Engineer: The target is a single-stranded DNA-binding protein from Streptococcaceae: MTSTKLSITLDEMIKDKIKTIASSQCLSVNGYVMSLIIKDMKKNGYPDIDKKQIDYFKDIKKQLSIFPSGIDFTIESLFGKQNWNQINADERRALGKDFAQKVANGQLSGVIKIGKDSSHKTWYRK

The starting nanobody, numbered sequentially along its chain: QVQLVESGGGSVQAGGSLRLSCAASGVDLDDAALGWFRQAPGKQREFVAAIMVSNGDTYYADSVKGRFTITRDNAKNTMYLQMDSLKPEDTAVYYCNAKLADDDGNVSEYWGQGTQVTVSS

Structure prediction before any mutation:
Amino acid sequence: MTSTKLSITLDEMIKDKIKTIASSQCLSVNGYVMSLIIKDMKKNGYPDIDKKQIDYFKDIKKQLSIFPSGIDFTIESLFGKQNWNQINADERRALGKDFAQKVANGQLSGVIKIGKDSSHKTWYRK
Amino acid sequence: QVQLVESGGGSVQAGGSLRLSCAASGVDLDDAALGWFRQAPGKQREFVAAIMVSNGDTYYADSVKGRFTITRDNAKNTMYLQMDSLKPEDTAVYYCNAKLADDDGNVSEYWGQGTQVTVSS
Repeated sequence: MTSTKLSITLDEMIKDKIKTIASSQCLSVNGYVMSLIIKDMKKNGYPDIDKKQIDYFKDIKKQLSIFPSGIDFTIESLFGKQNWNQINADERRALGKDFAQKVANGQLSGVIKIGKDSSHKTWYRK
Repeated sequence: QVQLVESGGGSVQAGGSLRLSCAASGVDLDDAALGWFRQAPGKQREFVAAIMVSNGDTYYADSVKGRFTITRDNAKNTMYLQMDSLKPEDTAVYYCNAKLADDDGNVSEYWGQGTQVTVSS
């Protein structure tokens, strides 16, 4: 994905609060700010601005549905290392967070969390 | 009509090697999970190996790691199971398996008829 920069000036207190909020959600400052912009753009007539993230999750669900039962996996396993590494870091974190929430909420039937490894990767089994 | 046909089974002495083939017809396997399962007499069918075709990653049961290798020939729509250092406990009927998901999330699962592998002491 090609990206570019937009520079803005923020009040120091707002900037510090943004850093705190982003950290509490395990996101970079850029990832948090982008999530807010996307939400607002959807309200203002751009409902498909995050279609790429939705398309990624559709792929995750398809790969998960055919993944062999009884085998431990990470979300990266569902893409393969090469494809996973082509997704930018903030998008990978968003996908991982969304997948973990769906498992915790029972929205991905038959998938359980096994735990985290020494590299802090979360492992699952279906 | 989708068909999976195994071949390459037979009898071999312990420590020997066999290569199983699974030829698929009537289906495009580009997004499939392909696998091998086995069933010994009086036992439940057990997972042996799988390959996720879209990314090439492979997975193995602990009992066969380091001895068995799953591979795929995309041009021939065929997968293989190379079985080295065979033991009598590898004796079983071996089944190839394919799982596919459509764009709506429906999963289709296909099985071959099985091929006998017998490993003698």

Analyst: Every structure and outcome here comes from prediction, with nothing measured in a laboratory.

Engineer: What does D31K/A101Q/V107T do? Binder Asp31 in CDR1 grazes target Ile66, while CDR3's Ala101 and Val107 rest on target Lys62 and Ser65.

Analyst: Predicted binding is much weaker, with no reliable pose. Adding positive charge near a target lysine and making two nonpolar contacts polar could each hurt, but their effects can't be separated.

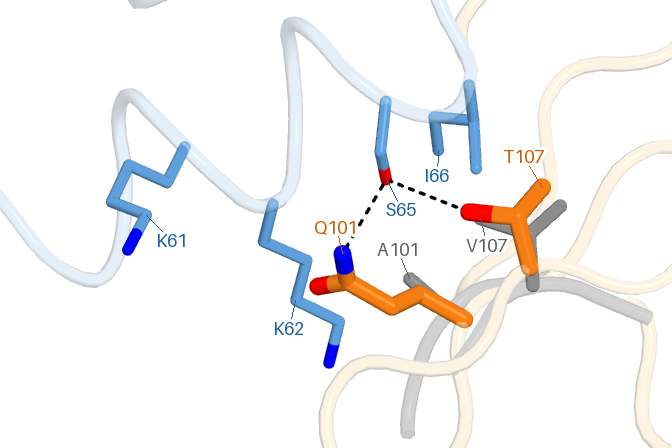
A101Q/V107T near target Lys61, Lys62, Ser65 and Ile66, with old side chains gray, new ones orange and target residues blue. The close-ups each come from a single predicted structure, whose polar contacts are dashed; a bond that most other predictions lack is treated as absent in the text.

Engineer: And S54A/Y59N/L100W? In CDR2, Ser54 hydrogen-bonds to target Gln63 and Tyr59 lies against target Phe67 and Ile71. CDR3's Leu100 skims target Ile66.

Analyst: This is predicted to be severely damaging, and the binder can't be placed with confidence. Asparagine may cover the hydrophobic patch poorly, or tryptophan may be too bulky.

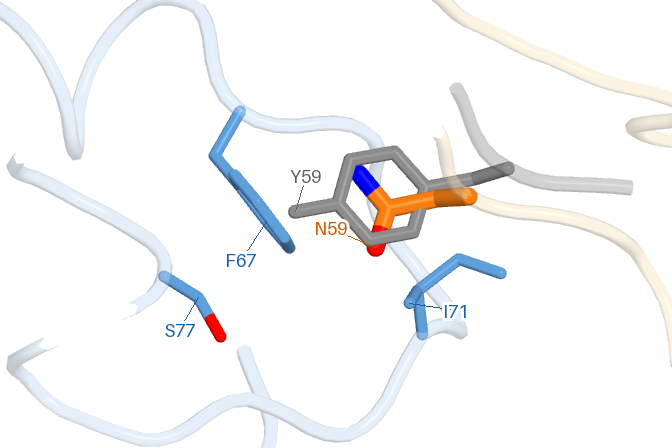
Y59N beside target Phe67, Ile71 and Ser77.

Engineer: What about M52I alone? That CDR2 methionine packs against target Ile66 and Phe67.

Analyst: The design is predicted to bind more weakly. Ile52 only brushes target Gln63 and Pro68, and binder Asn55 loses contact with target Phe79. Methionine's long, flexible chain probably reaches where branched isoleucine can't.

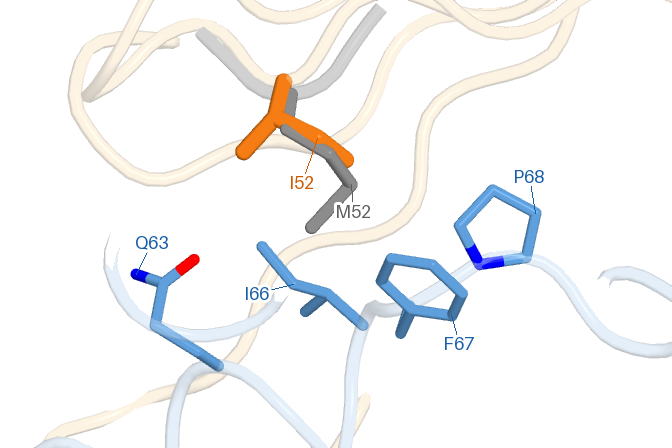
M52I with target Gln63, Ile66, Phe67 and Pro68.

Engineer: How does A101V fare? The alanine sits against target Lys62.

Analyst: It is computed to be favorable and becomes the baseline. Val101 keeps that contact and adds target Ile66. Its extra methyl groups likely fill space between the lysine's hydrocarbon stem and the isoleucine.

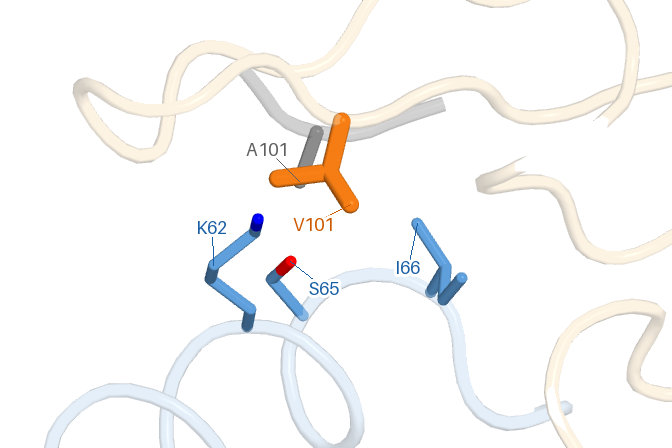
A101V with target Lys62, Ser65 and Ile66.

Engineer: What happens with D31Q/N55V/G105V? Asp31 now forms a salt bridge with target Lys62, CDR2's Asn55 meets target Phe79 and Gly80, and CDR3's Gly105 has no consistent partner.

Analyst: Predicted binding is stronger, so all three join the baseline. Gln31 gives up the salt bridge and just grazes target Ile66. Val55 lies on target Phe79 and Gly80, and Val105 reaches target Lys61 and Lys62. Added nonpolar contact may outweigh the lost charge pair, though no change can be credited individually here.

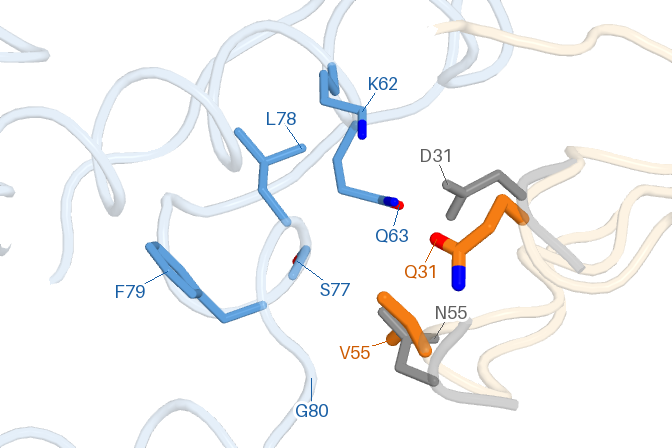
N55V/D31Q with target Lys62, Gln63 and Ser77 through Gly80.

Engineer: And M52I/V55N/L100V/V105D? Met52 contacts target Ile66 and Phe67, Val55 target Phe79 and Gly80, and Val105 target Lys61 and Lys62. Leu100 hardly reaches target Ile66.

Analyst: The set is computed to be strongly unfavorable. Asp105 makes a salt bridge with target Lys62, but binder Asp103 loses its own. Ile52, Asn55 and Val100 make only glancing contact, and binder Ser54 and Val107 let go of target Gln63 and Ser65. Looser CDR2 packing probably contributes, since M52I is already unfavorable alone.

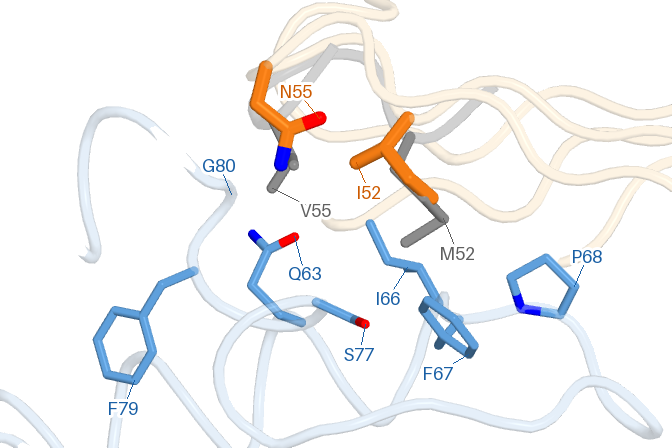
V55N/M52I with target Gln63, Ile66, Phe67, Pro68, Ser77, Phe79 and Gly80.

Engineer: What about L100V by itself, given the leucine's faint contact with target Ile66?

Analyst: It is predicted to be tolerated, with essentially no difference, and the baseline stays. Valine touches Ile66 just as lightly, so this side chain seems to contribute little directly.

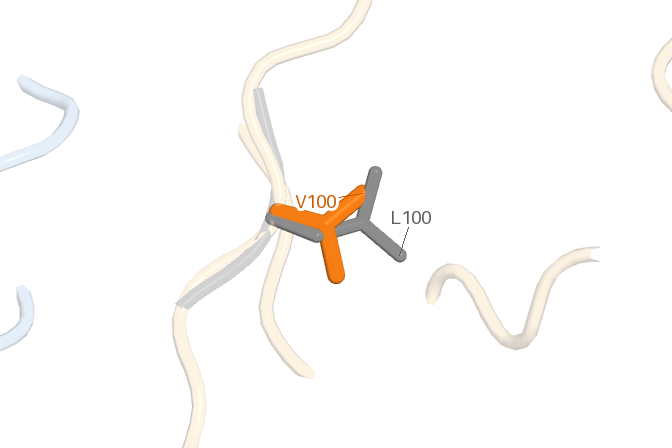
L100V, with no target residue close enough to draw.

Engineer: How about D28N/S54A/Y59V/L100V? CDR1's Asp28 has no regular partner, Ser54 hydrogen-bonds to target Gln63, Tyr59 covers target Phe67 and Ile71, and Leu100 skims target Ile66.

Analyst: The combination is predicted to be advantageous and is the new baseline. Val59 keeps both contacts and adds target Pro68. Ala54 only brushes target Gln63, which now hydrogen-bonds to binder Gln31 and touches binder Val55. Asn28 stays unengaged, Val100 remains peripheral, and Val105 loses target Lys61. Smaller side chains may let CDR2 settle more snugly, but the gain belongs to the group.

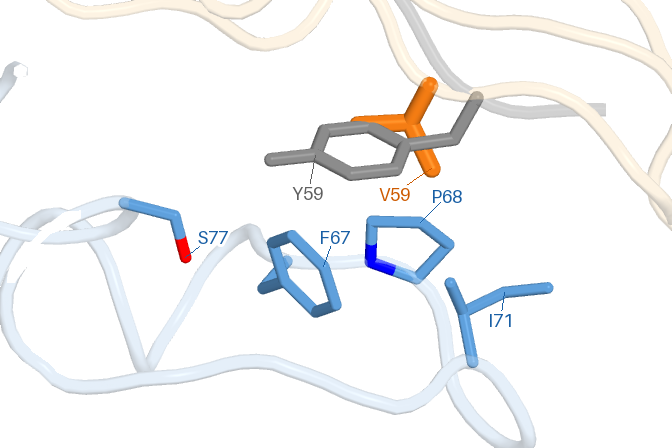
Y59V with target Phe67, Pro68, Ile71 and Ser77.

Engineer: What comes of M52N/A54L/V100L/D103Y? Met52 rests on target Ile66 and Phe67, while Ala54 and Val100 graze target Gln63 and Ile66. CDR3's Asp103 has a backbone hydrogen bond with target Lys58 and a salt bridge with target Lys62.

Analyst: The design is predicted to bind far more weakly, and its pose is uncertain. It removes both a hydrophobic anchor and a charge pair, either of which could matter.

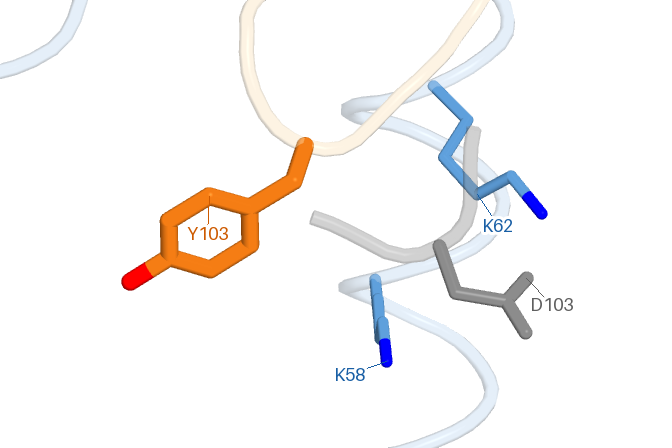
D103Y, overlaid on the baseline pose, with target Lys58 and Lys62.

Engineer: And V55N alone? The valine contacts target Gln63, Phe79 and Gly80.

Analyst: Predicted binding is much weaker. Asn55 hydrogen-bonds to the backbone of target Phe79 and still meets Gly80, but no longer packs against Phe79 or Gln63. Binder Ala54 now leans on target Gln63, while binder Gln31 loses its hydrogen bond there. The new polar bond apparently can't replace valine's nonpolar fit.

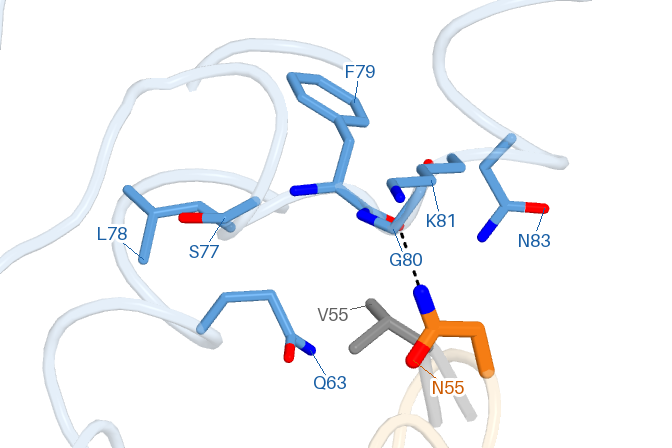
V55N with target Gln63, Ser77 through Lys81, and Asn83.

Engineer: What about A33P/V55D/D102G/V107G? CDR1's Ala33 sits on target Ile66, and Val55 on target Gln63, Phe79 and Gly80. CDR3's Asp102 brushes target Lys62, and Val107 contacts target Ser65 and Ile66.

Analyst: Together they are predicted to be highly damaging, leaving no dependable pose. Charge beside a phenylalanine may be costly, and proline and two glycines could disturb the loops.

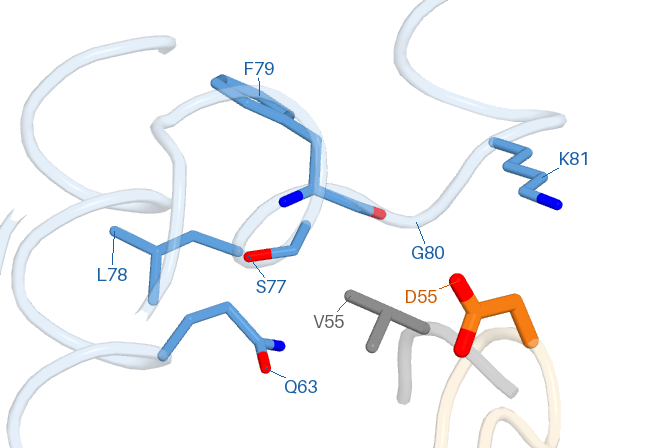
V55D with target Gln63 and Ser77 through Lys81.

Engineer: How does A32F/V101H/D103Y/V107G do? CDR1's Ala32 skims target Ile66, Val101 touches target Lys62 and Ile66, Asp103 bonds with target Lys58 and Lys62, and Val107 lies on target Ser65 and Ile66.

Analyst: This is computed to be very unfavorable, with no trustworthy placement. Three CDR3 contacts change at once, and the added rings may crowd the target helix.

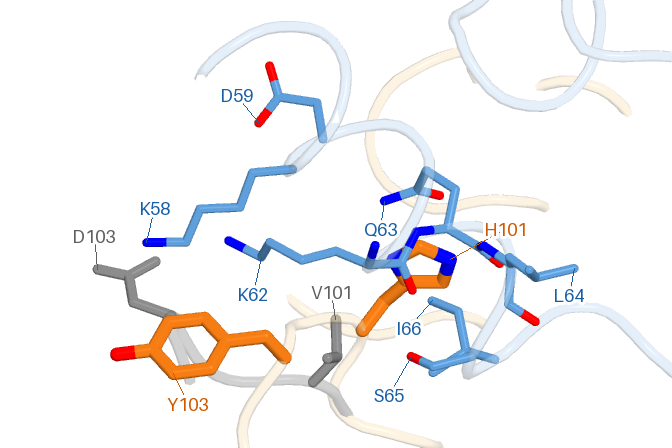
D103Y/V101H, overlaid on the baseline pose, with target Lys58, Asp59 and Lys62 through Ile66.

Engineer: And A32V/A33W/V55S/V107Q? Ala32 grazes target Ile66 and Ala33 packs against it. Val55 meets target Gln63, Phe79 and Gly80, and Val107 target Ser65 and Ile66.

Analyst: Predicted binding is far weaker, and no convincing pose emerges. Tryptophan may not fit where alanine already touches the target, and two nonpolar contacts turn polar, so the cause stays unresolved.

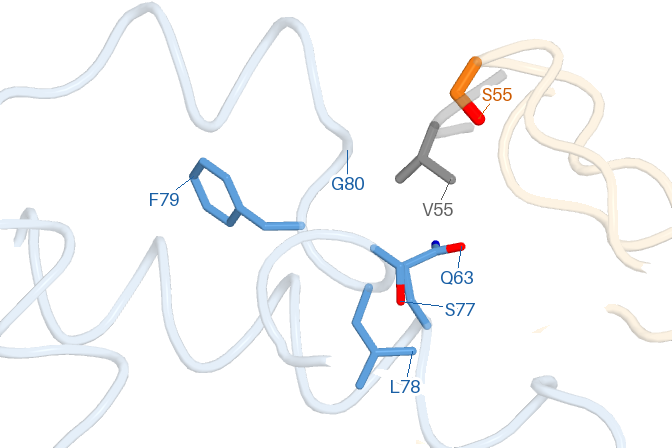
V55S, overlaid on the baseline pose, with target Gln63 and Ser77 through Gly80.

Engineer: What does A54V do? The alanine lightly touches target Gln63.

Analyst: It is predicted to be strongly damaging. Val54 grazes target Asn83 instead, binder Val53 picks up target Ile66, and binder Gln31 loses its hydrogen bond to target Gln63. The branched side chain may shift the loop, though these modest contact differences don't fully explain so large a drop.

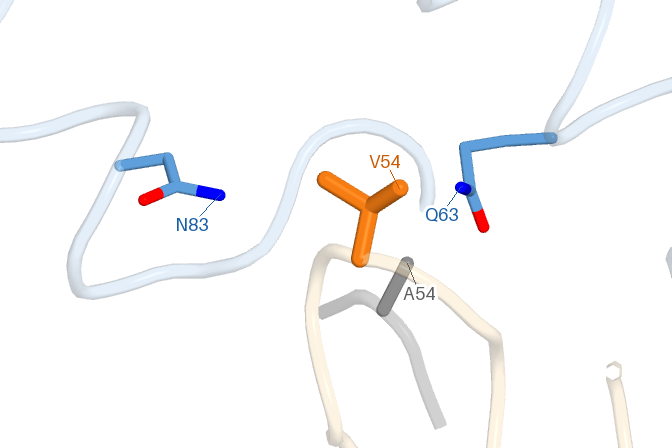
A54V with target Gln63 and Asn83.

Engineer: And Q31M/A54P/V105I? Gln31 rests on target Lys62 and hydrogen-bonds to target Gln63, Ala54 brushes that glutamine, and Val105 contacts the lysine.

Analyst: The design is predicted to bind much more weakly. Met31 touches both target residues without the hydrogen bond, Pro54 still only skims target Gln63, and Ile105 adds target Lys61. Binder Val55 loses target Gln63, and binder Lys99 comes near the like-charged target Lys126. The lost bond, a constrained CDR2 or repulsion could each contribute.

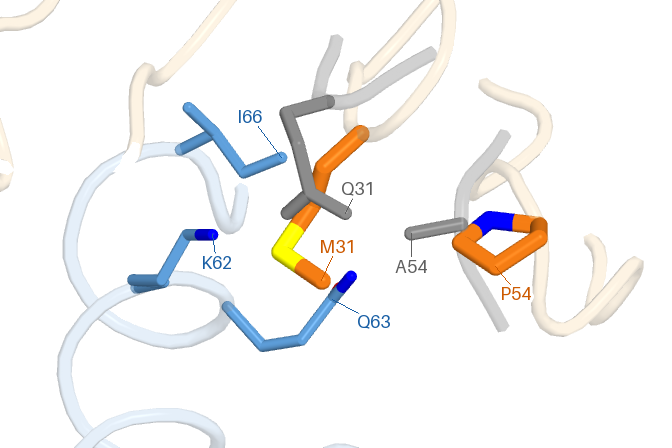
Q31M/A54P with target Lys62, Gln63 and Ile66.

Engineer: Which design comes out best overall?

Analyst: The one carrying D28N/D31Q/S54A/N55V/Y59V/L100V/A101V/G105V. Its modelled interface is confident, and predicted binding is much stronger than at the start. Its sequence is: QVQLVESGGGSVQAGGSLRLSCAASGVNLDQAALGWFRQAPGKQREFVAAIMVAVGDTVYADSVKGRFTITRDNAKNTMYLQMDSLKPEDTAVYYCNAKVVDDDVNVSEYWGQGTQVTVSS

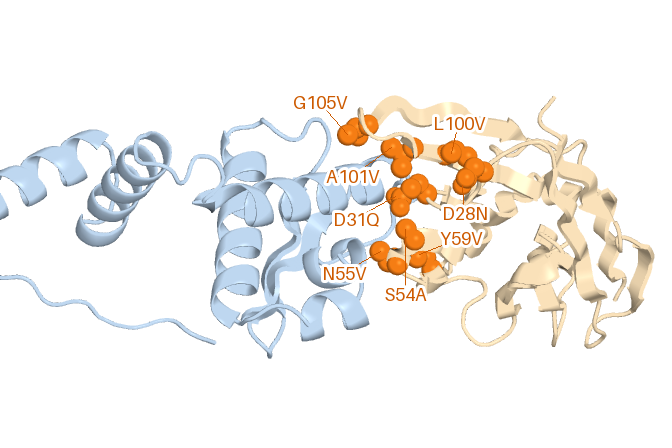
The whole final complex, with the target pale blue, the binder pale orange and side chains that differ from the start as orange spheres.

Engineer: So what does this target want from a binder?

Analyst: The predictions favor close nonpolar packing, largely from compact side chains. Binder Ala33, Met52, Lys99, Val101 and Val107 surround target Ile66, while Met52, Val59 and framework Phe47 share target Phe67, Pro68 and Ile71. Single changes support flexible methionine at binder position 52, valine at 55 against target Phe79 and Gly80, valine at 101, and a small residue at 54. Position 100 accepts leucine or valine.

The best design also pairs binder Asp103 with target Lys62, rests binder Val105 on that lysine, and hydrogen-bonds binder Gln31 to target Gln63, though none of these is tested alone.

The predictions argue against isoleucine at 52, valine at 54 and asparagine at 55. Less certainly, since the evidence comes from combined changes, they disfavor bulky rings at 32, 33, 100, 101 and 103, and polar residues or glycine at 107.